# Minibinder design against a Mycosphaerellaceae J domain-containing protein

Target sequence: MQALNRPHTAVLSQGPESMTPPEGSNQARALPEEGFFRLVSLDTDSADDVELYNRMKIEAAAGLQRLSQSVGNEDPSEEAFRAEILSIYQDASSQTRSVYDRGALRVDGAMTDNWVIRWLLWQAMHQPNGR

Starting binder sequence: MSREERRERRRLLREMIEEYEEFSRELDRRHEQFLRALERAGLSGGDKEELLRPYERRYRFYKRINDSMYRALERALRALEQ

Predicted structure:
């Protein structure tokens, strides 16, 4: 018998980390980013628009950090997610908020969800080096 | 917004929706691979459960956030069709 017969090792290599996008996902994310810019009317060739996008990523990452702190080691519920989406919107700068407005999903005039902010949170959660 | 801009936005939203549908299928493929690896390991029922529990938790979480994003994009697409 080889001393290193460890069936657990094969199973562990397929654990929670296997739920992240594969290595080639950067190219897939570049394609959605270009489409994202067009959907929110930002120009990839405008330095100001790129900086605005970077600010939006920072605001979403801060929101993800707050969400993680509020739930600890548990996964956030959908309600916690939506509350954080609304918090990101409320705390946004005037310039980033104007972009978020294009993603507002409303019921009876009240924003209940925001697909732009949700997209930014999704991107932040799928960063290869995220903590 | 012009008719051309609206068509392009609908197309882009549909492309994004397709990406989340594919990610959902990829999650299911990875889940199946994990279950097969777990069976091949020949572990006791207790050892299987200790590995399965955290994996199922993360799998259900990613499925849920993916589904929520998918539904938000569908709402956005429907809004453009009005």
């Amino acid at each position: 018998m080889q001393a290193l017969n460890r069936p657990h090792t094969a199973v562990l290599s397929q654990g929670p980390e296997s739920m992240t996008p594969p290595e080639g996902s950067n190219q897939a994310r570049a394609l959605p980013e270009e489409g994202f810019f067009r959907l929110v009317s930002l120009d990839t060739d405008s330095a100001d628009d790129v900086e605005l996008y970077n600010r939006m990523k920072i605001e979403a990452a801060a929101g993800l950090q707050r969400l993680s702190q509020s739930v600890g080691n548990e996964d956030p519920s959908e309600e916690a997610f939506r509350a954080e989406i609304l918090s990101i919107y409320q705390d946004a700068s005037s310039q980033t908020r104007s972009v978020y407005d294009r993603g507002a999903l409303r019921v009876d005039g009240a924003m209940t969800d925001n697909w732009v902010i949700r997209w930014l949170l999704w991107q932040a959660m799928h960063q290869p080096n995220g903590r | 917004m012009s008719r051309e801009e609206r068509r392009e936005r609908r197309r882009l939203l549909r492309e994004m929706i397709e990406e989340y549908e594919e990610f959902s299928r990829e999650l299911d493929r990875r889940h199946e691979q994990f279950l097969r690896a777990l069976e091949r390991a020949g572990l006791s029922g207790g050892d299987k459960e200790e590995l399965l529990r955290p994996y199922e938790r993360r799998y259900r979480f990613y499925k849920r956030i993916n589904d929520s994003m998918y539904r938000a994009l569908e709402r956005a697409l429907r809004a453009l069709e009005q």

All structures here are predicted, and every effect on binding is judged by computation rather than measured.

## Contacts near target M19, W119 and W122

The binder replacements F23→W/D47→H leave predicted affinity about the same as in the starting design. In helix 1, W23 keeps the phenylalanine's contacts with target P21 and W122 and adds target T20. In helix 2, H47 only grazes target H8, where the aspartate had no steady partner. The larger ring seems to fit without evident benefit, and the starting design is kept.

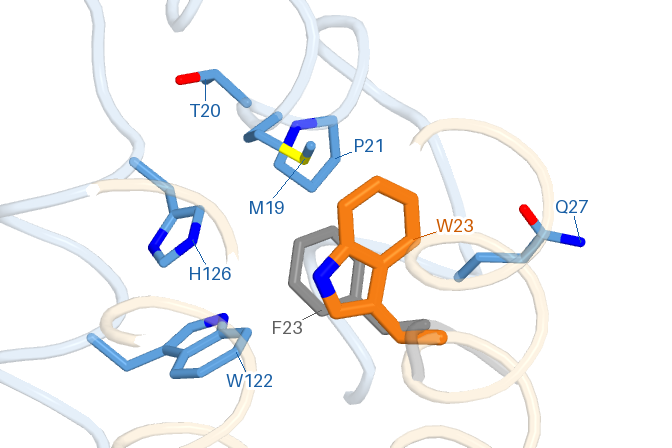
F23→W near target T20, P21 and W122, with the old side chain gray, the new one orange and target residues blue. The close-ups each come from a single predicted structure, whose polar contacts are dashed; the discussion ignores those that don't recur across predictions.

With Y55→W/A72→M, both in helix 2, the modelled interaction gets much weaker. Binder Y55 lies against target Q14, G15 and M19, while A72 sits at the edge of target L105, D113, W115 and R118. The variant cannot be placed reliably on the target, so its contacts are unknown. Either larger side chain may crowd its site.

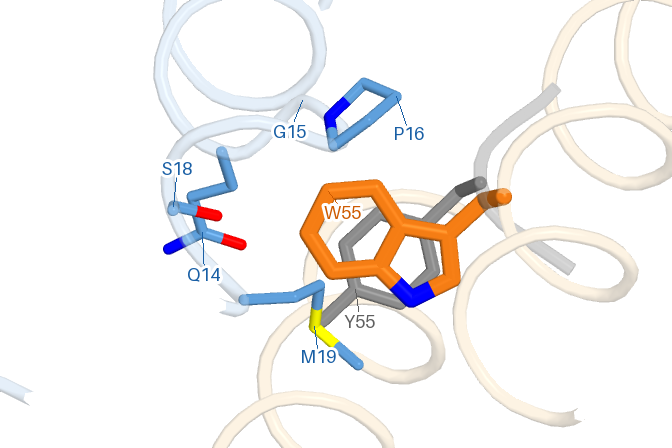
Y55→W with target Q14, G15, P16 and M19.

Y20→P/P54→A is expected to reduce affinity sharply. Binder Y20 rests on target W122, which the proline hardly reaches, and A54 gives up a faint contact with target P16. The binder shifts, and its F23 also leaves target W122. Proline lacks the backbone NH needed for helical hydrogen bonding, so distortion of helix 1 is a plausible cause, though the second replacement may contribute.

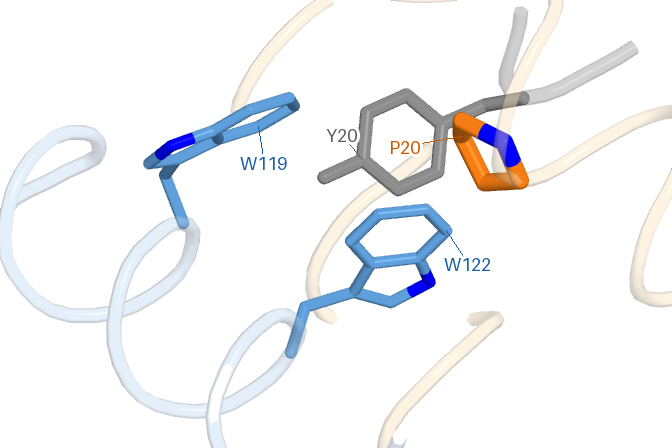
Y20→P with target W119 and W122.

Predicted affinity falls steeply with L12→F/M16→Q in helix 1. Binder L12 nestles against target G35, R38 and L39, and M16 against target W119. No trustworthy arrangement of the complex emerges for the variant. A rigid ring may be too bulky at 12, or a polar amide may suit the tryptophan surface poorly at 16.

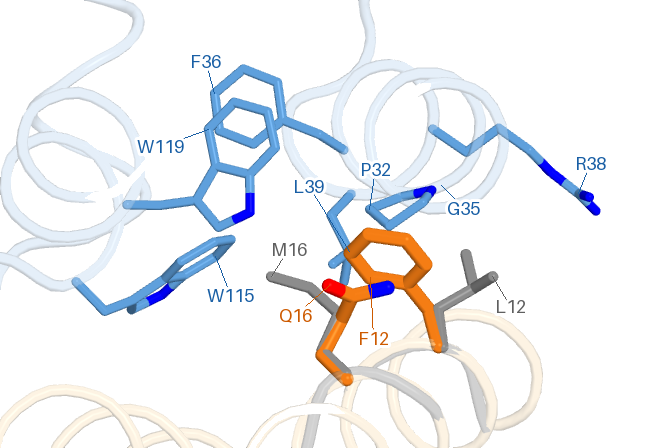
L12→F/M16→Q laid onto the earlier design's pose, with target G35, R38, L39 and W119.

## Helix 2 and the target's R118 and W115 region

The design with S68→G/M69→L outperforms the starting design in silico. Binder G68 gives up the serine's hydrogen bond to target E78 and only brushes target R118. L69 keeps the methionine's contacts with target R118 and W119 and adds W122. Across in helix 1, binder Y20 gains a hydrogen bond to target W119, and F23 reaches target H126. Closer packing around the tryptophans probably outweighs the lost bond, although neither replacement is tested alone. Both are carried forward in the best design so far.

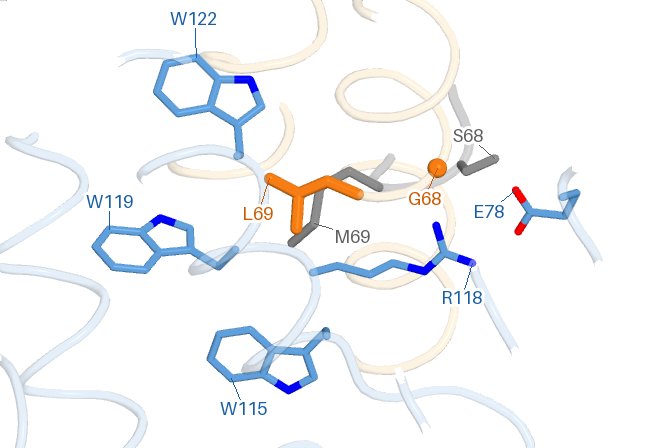
S68→G/M69→L with target E78, R118, W119 and W122.

R57→K/G68→Y is predicted to destabilize the complex severely. Binder K57 keeps the arginine's hydrogen bond to the backbone of target N73, loses the one to G72, and lies along E74 and D75. Y68 meets target E78 and R118, but binder F61 loses target L64 and F81, and binder R64 loses target S77. A large ring at 68 may prop helix 2 away from these partners.

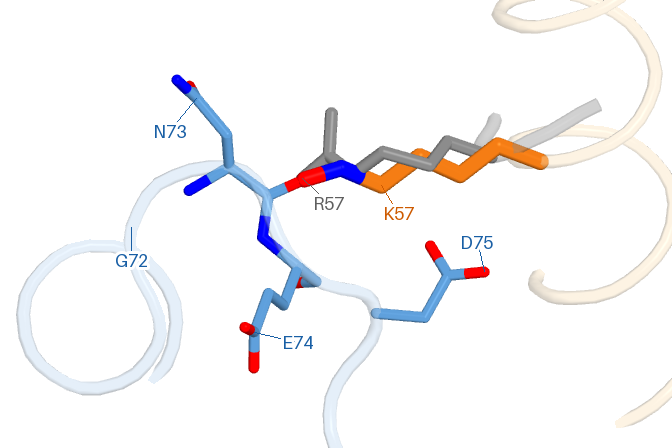
R57→K with target G72, N73, E74 and D75.

E8→P/A76→W underperforms the best design so far in silico. Binder P8 loses the glutamate's salt bridge to target R38 and puts a proline inside helix 1. W76 spreads over target R102, G103, L105 and W115, where alanine made only light contact. The added surface brings no net gain, perhaps because the proline strains the helix or the tryptophan fits awkwardly.

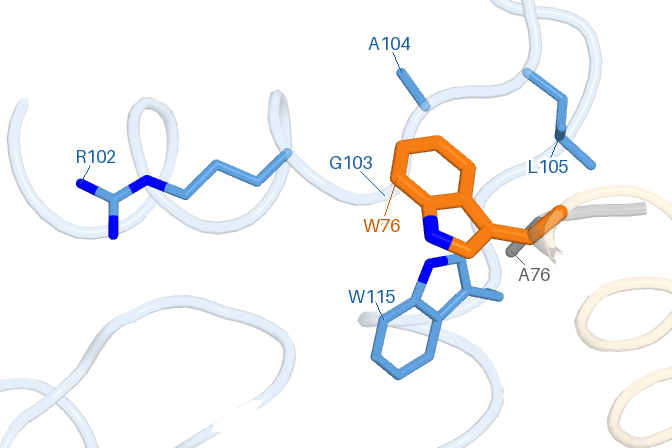
A76→W with target R102, G103, L105 and W115.

## The surface around target P16 and M19

Predicted affinity holds steady with R11→E/Y62→K. Binder E11 removes a positive charge from beside target R38 but finds no lasting partner. K62 keeps the tyrosine's contact with target M125 and loses M19. Relief of repulsion might offset the lost packing, or both effects may be small. Neither replacement is kept.

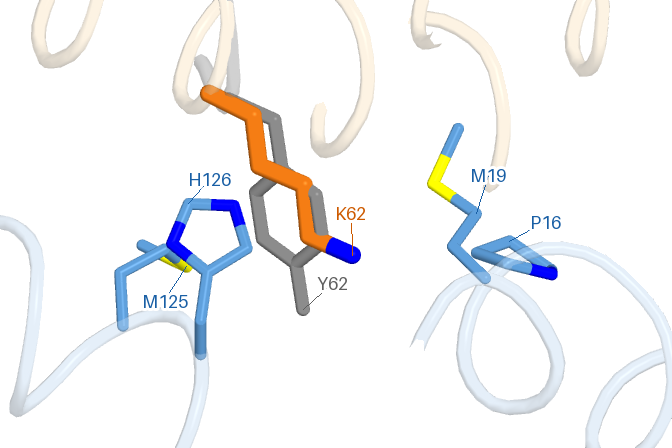
Y62→K with target M19 and M125.

E26→M/L27→M also makes little difference to the modelled interaction. Binder position 26 has no steady target contact as either residue, and M27 lies on target M19 just as leucine did. One aliphatic side chain appears to stand in for another, and the best design so far is unchanged.

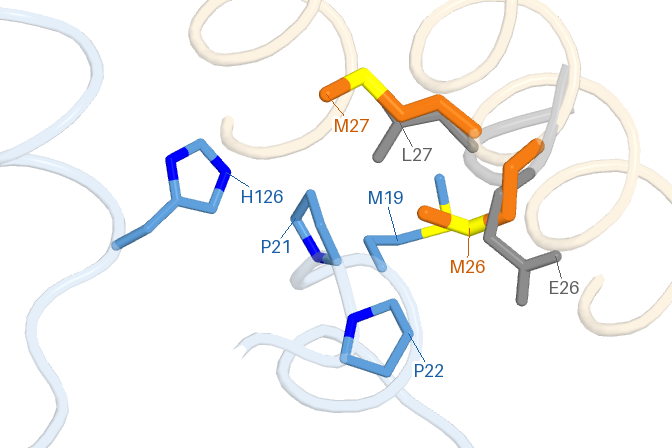
E26→M/L27→M with target M19, P21 and P22.

R57→Y/R58→F is expected to leave affinity roughly where it is. Binder Y57 trades hydrogen bonds to the backbone of target G72 and N73 for packing against N73 and E74. F58 settles on target P16, whereas the arginine only skimmed target M19. Those hydrogen bonds therefore look replaceable, at least in this pairing, but the rings are not adopted.

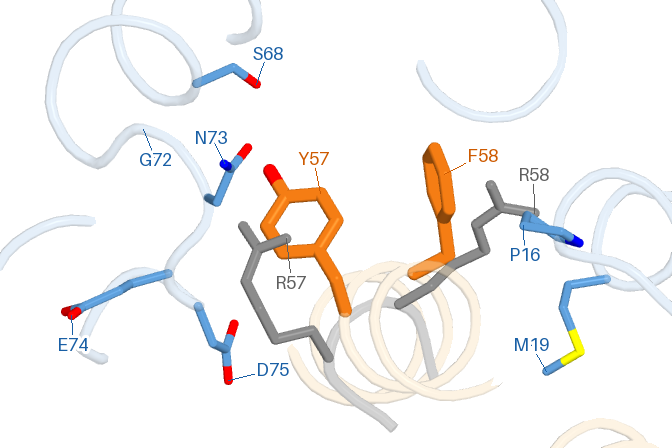
R57→Y/R58→F with target P16, M19, G72, N73 and E74.

With Y20→A/F23→Y, predicted affinity rises. Binder A20 surrenders the tyrosine's contacts with target W119 and W122, including the hydrogen bond. Y23 retains target P21, W122 and H126, adds M19 and M125, and hydrogen-bonds to the M19 backbone. Binder M16 also gains target F36, and binder F61 gains target S68.

The new hydroxyl may anchor the ring while the helix-friendly alanine lets the binder settle, but their shares cannot be separated. Since a ring at 20 is dispensable here, the earlier result with proline more likely reflects backbone disruption. This becomes the best design so far, carrying G68, L69, A20 and Y23.

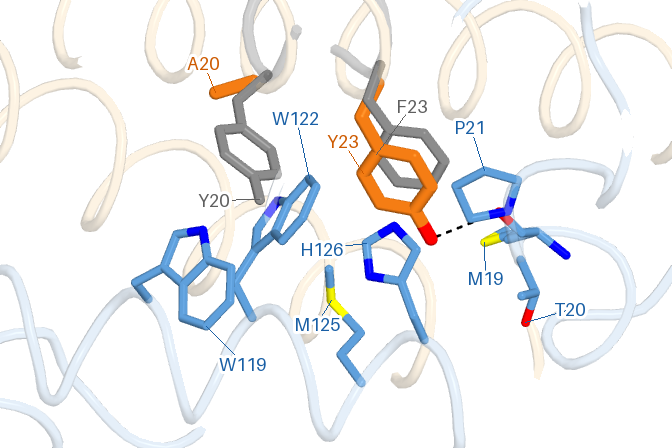
Y20→A/F23→Y with target M19, P21, W119, W122, M125 and H126.

## The aromatic patch and its flanks at target R38 and V11

E8→I/A41→K has no clear effect on predicted affinity. Binder I8 still touches target R38 but cannot form a salt bridge, and binder E5 takes over that pairing, which may cushion the loss. K41 grazes target P7 and H8 much as alanine grazed target V11. The pair is not carried forward.

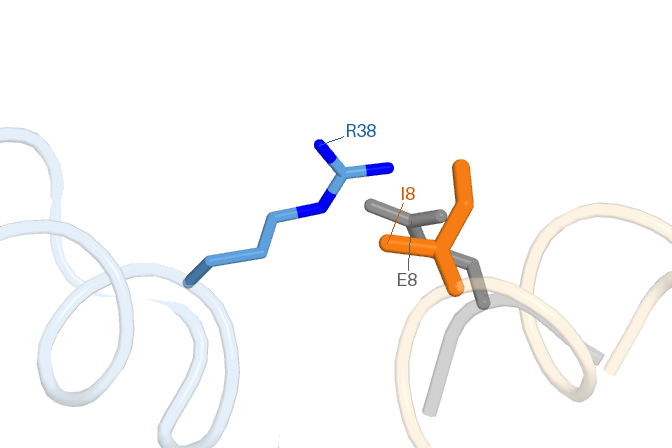
E8→I with target R38.

The modelled interaction gets weaker with I65→M/L69→A in helix 2. Binder M65 keeps target F81 and M125 but exchanges W122 for L121. A69 retains target W122 and loses the leucine's contacts with R118 and W119. Alanine probably leaves this site underfilled, though the more flexible methionine could share the cost.

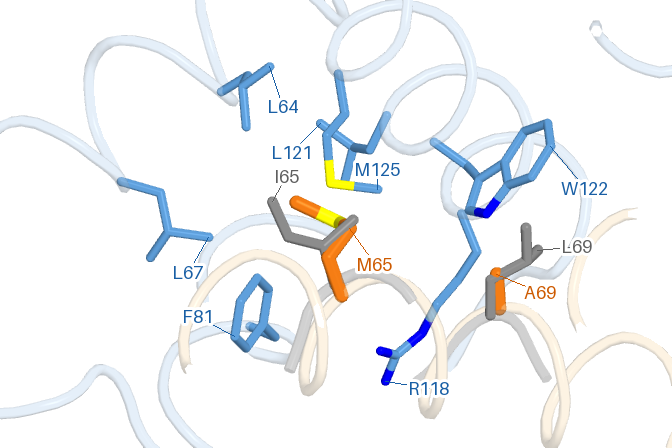
I65→M/L69→A with target F81, R118, L121, W122 and M125.

R9→Y/L73→F underperforms the best design so far in silico by a wide margin. Binder Y9 stays against target L39 but loses the arginine's hydrogen bond to its backbone. F73 keeps target W115 and adds W119, while binder F61 and R64 lose target S68 and S77, respectively. The missing bond or a ring nudging helix 2 could be responsible, but these modest contact changes do not explain so large a drop.

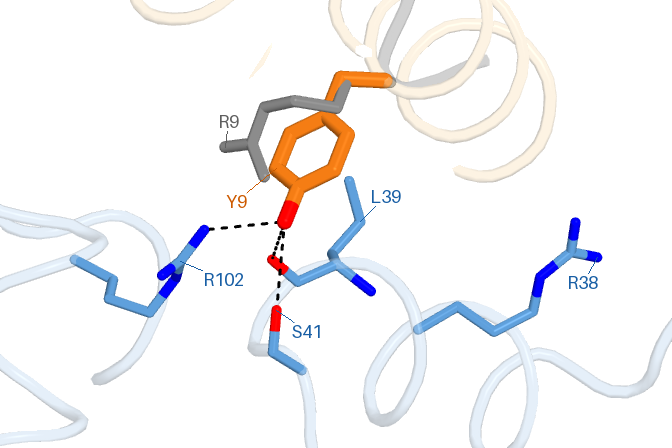
R9→Y with target R38, L39 and S41.

Predicted affinity is essentially unchanged by A37→E/R71→K. Binder E37 hydrogen-bonds to target S13, where alanine lightly touched target V11 and Q14. K71 loses the arginine's salt bridge to target E78. One polar contact may balance the other, and neither replacement is retained.

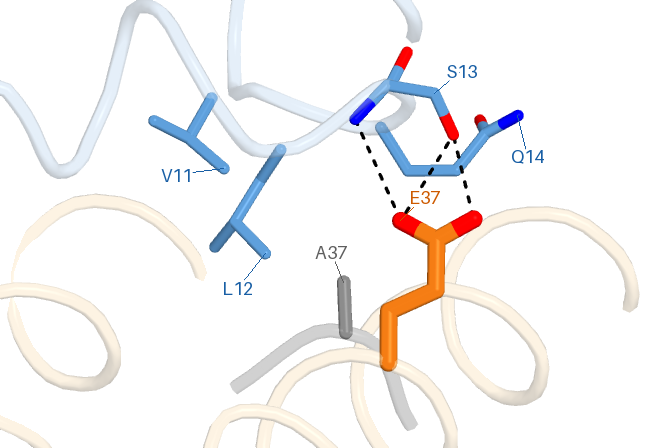
A37→E with target V11, S13 and Q14.

E15→Q/A41→I performs about as well in silico as the best design so far. Binder position 15 has no steady partner before or after. I41 moves from alanine's faint contact with target V11 to lie against target H8, while binder L51 loses target V11. Contacts at this edge seem to rearrange without adding up to more, and the pair is dropped.

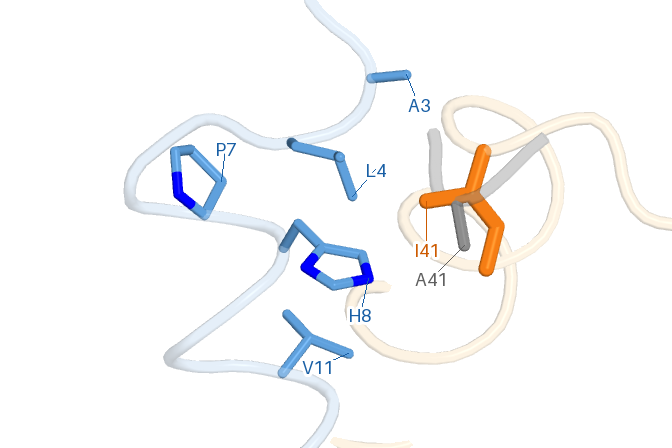
E15→Q/A41→I, showing position 41 with target P7, H8 and V11.

## What the predictions favor

The best design overall carries Y20→A/F23→Y/S68→G/M69→L. It outperforms the starting design in silico, and its interface is predicted with confidence.

Final binder sequence: MSREERRERRRLLREMIEEAEEYSRELDRRHEQFLRALERAGLSGGDKEELLRPYERRYRFYKRINDGLYRALERALRALEQ

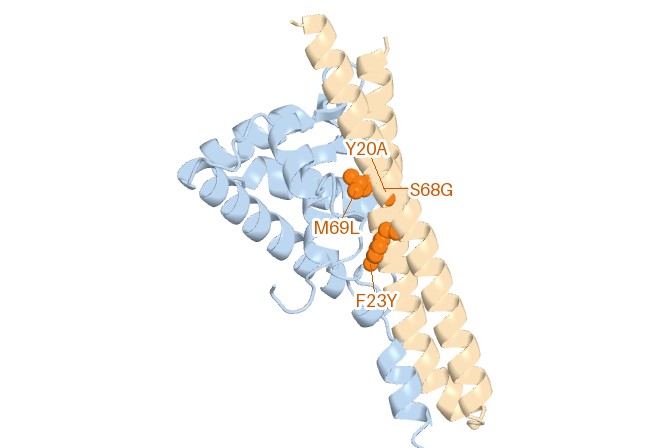
The final complex, with the target pale blue, the binder pale orange and side chains that differ from the start as orange spheres.

The predictions favor close nonpolar packing over target W115, W119, W122 and M125. Medium-sized aliphatic side chains supply it at binder M16, I65, L69 and L73, with L12 and L13 extending it to target L39 and F61 covering target F81. Around target M19, they favor tyrosine at binder 23, combined with alanine at 20, and retaining Y55. Binder positions 68 and 72 appear best kept small, and R9 is worth preserving for its hydrogen bond to the target L39 backbone.

Binder positions 11, 15, 26, 27, 37, 41, 47, 58, 62 and 71 accept the replacements tried with little predicted change. The things to avoid are proline within helix 1, alanine at 69, a polar residue at 16, and added bulk at 12, 55, 68, 72, 73 or 76. Each of these cautions comes from paired replacements, so it remains an inference for the individual position.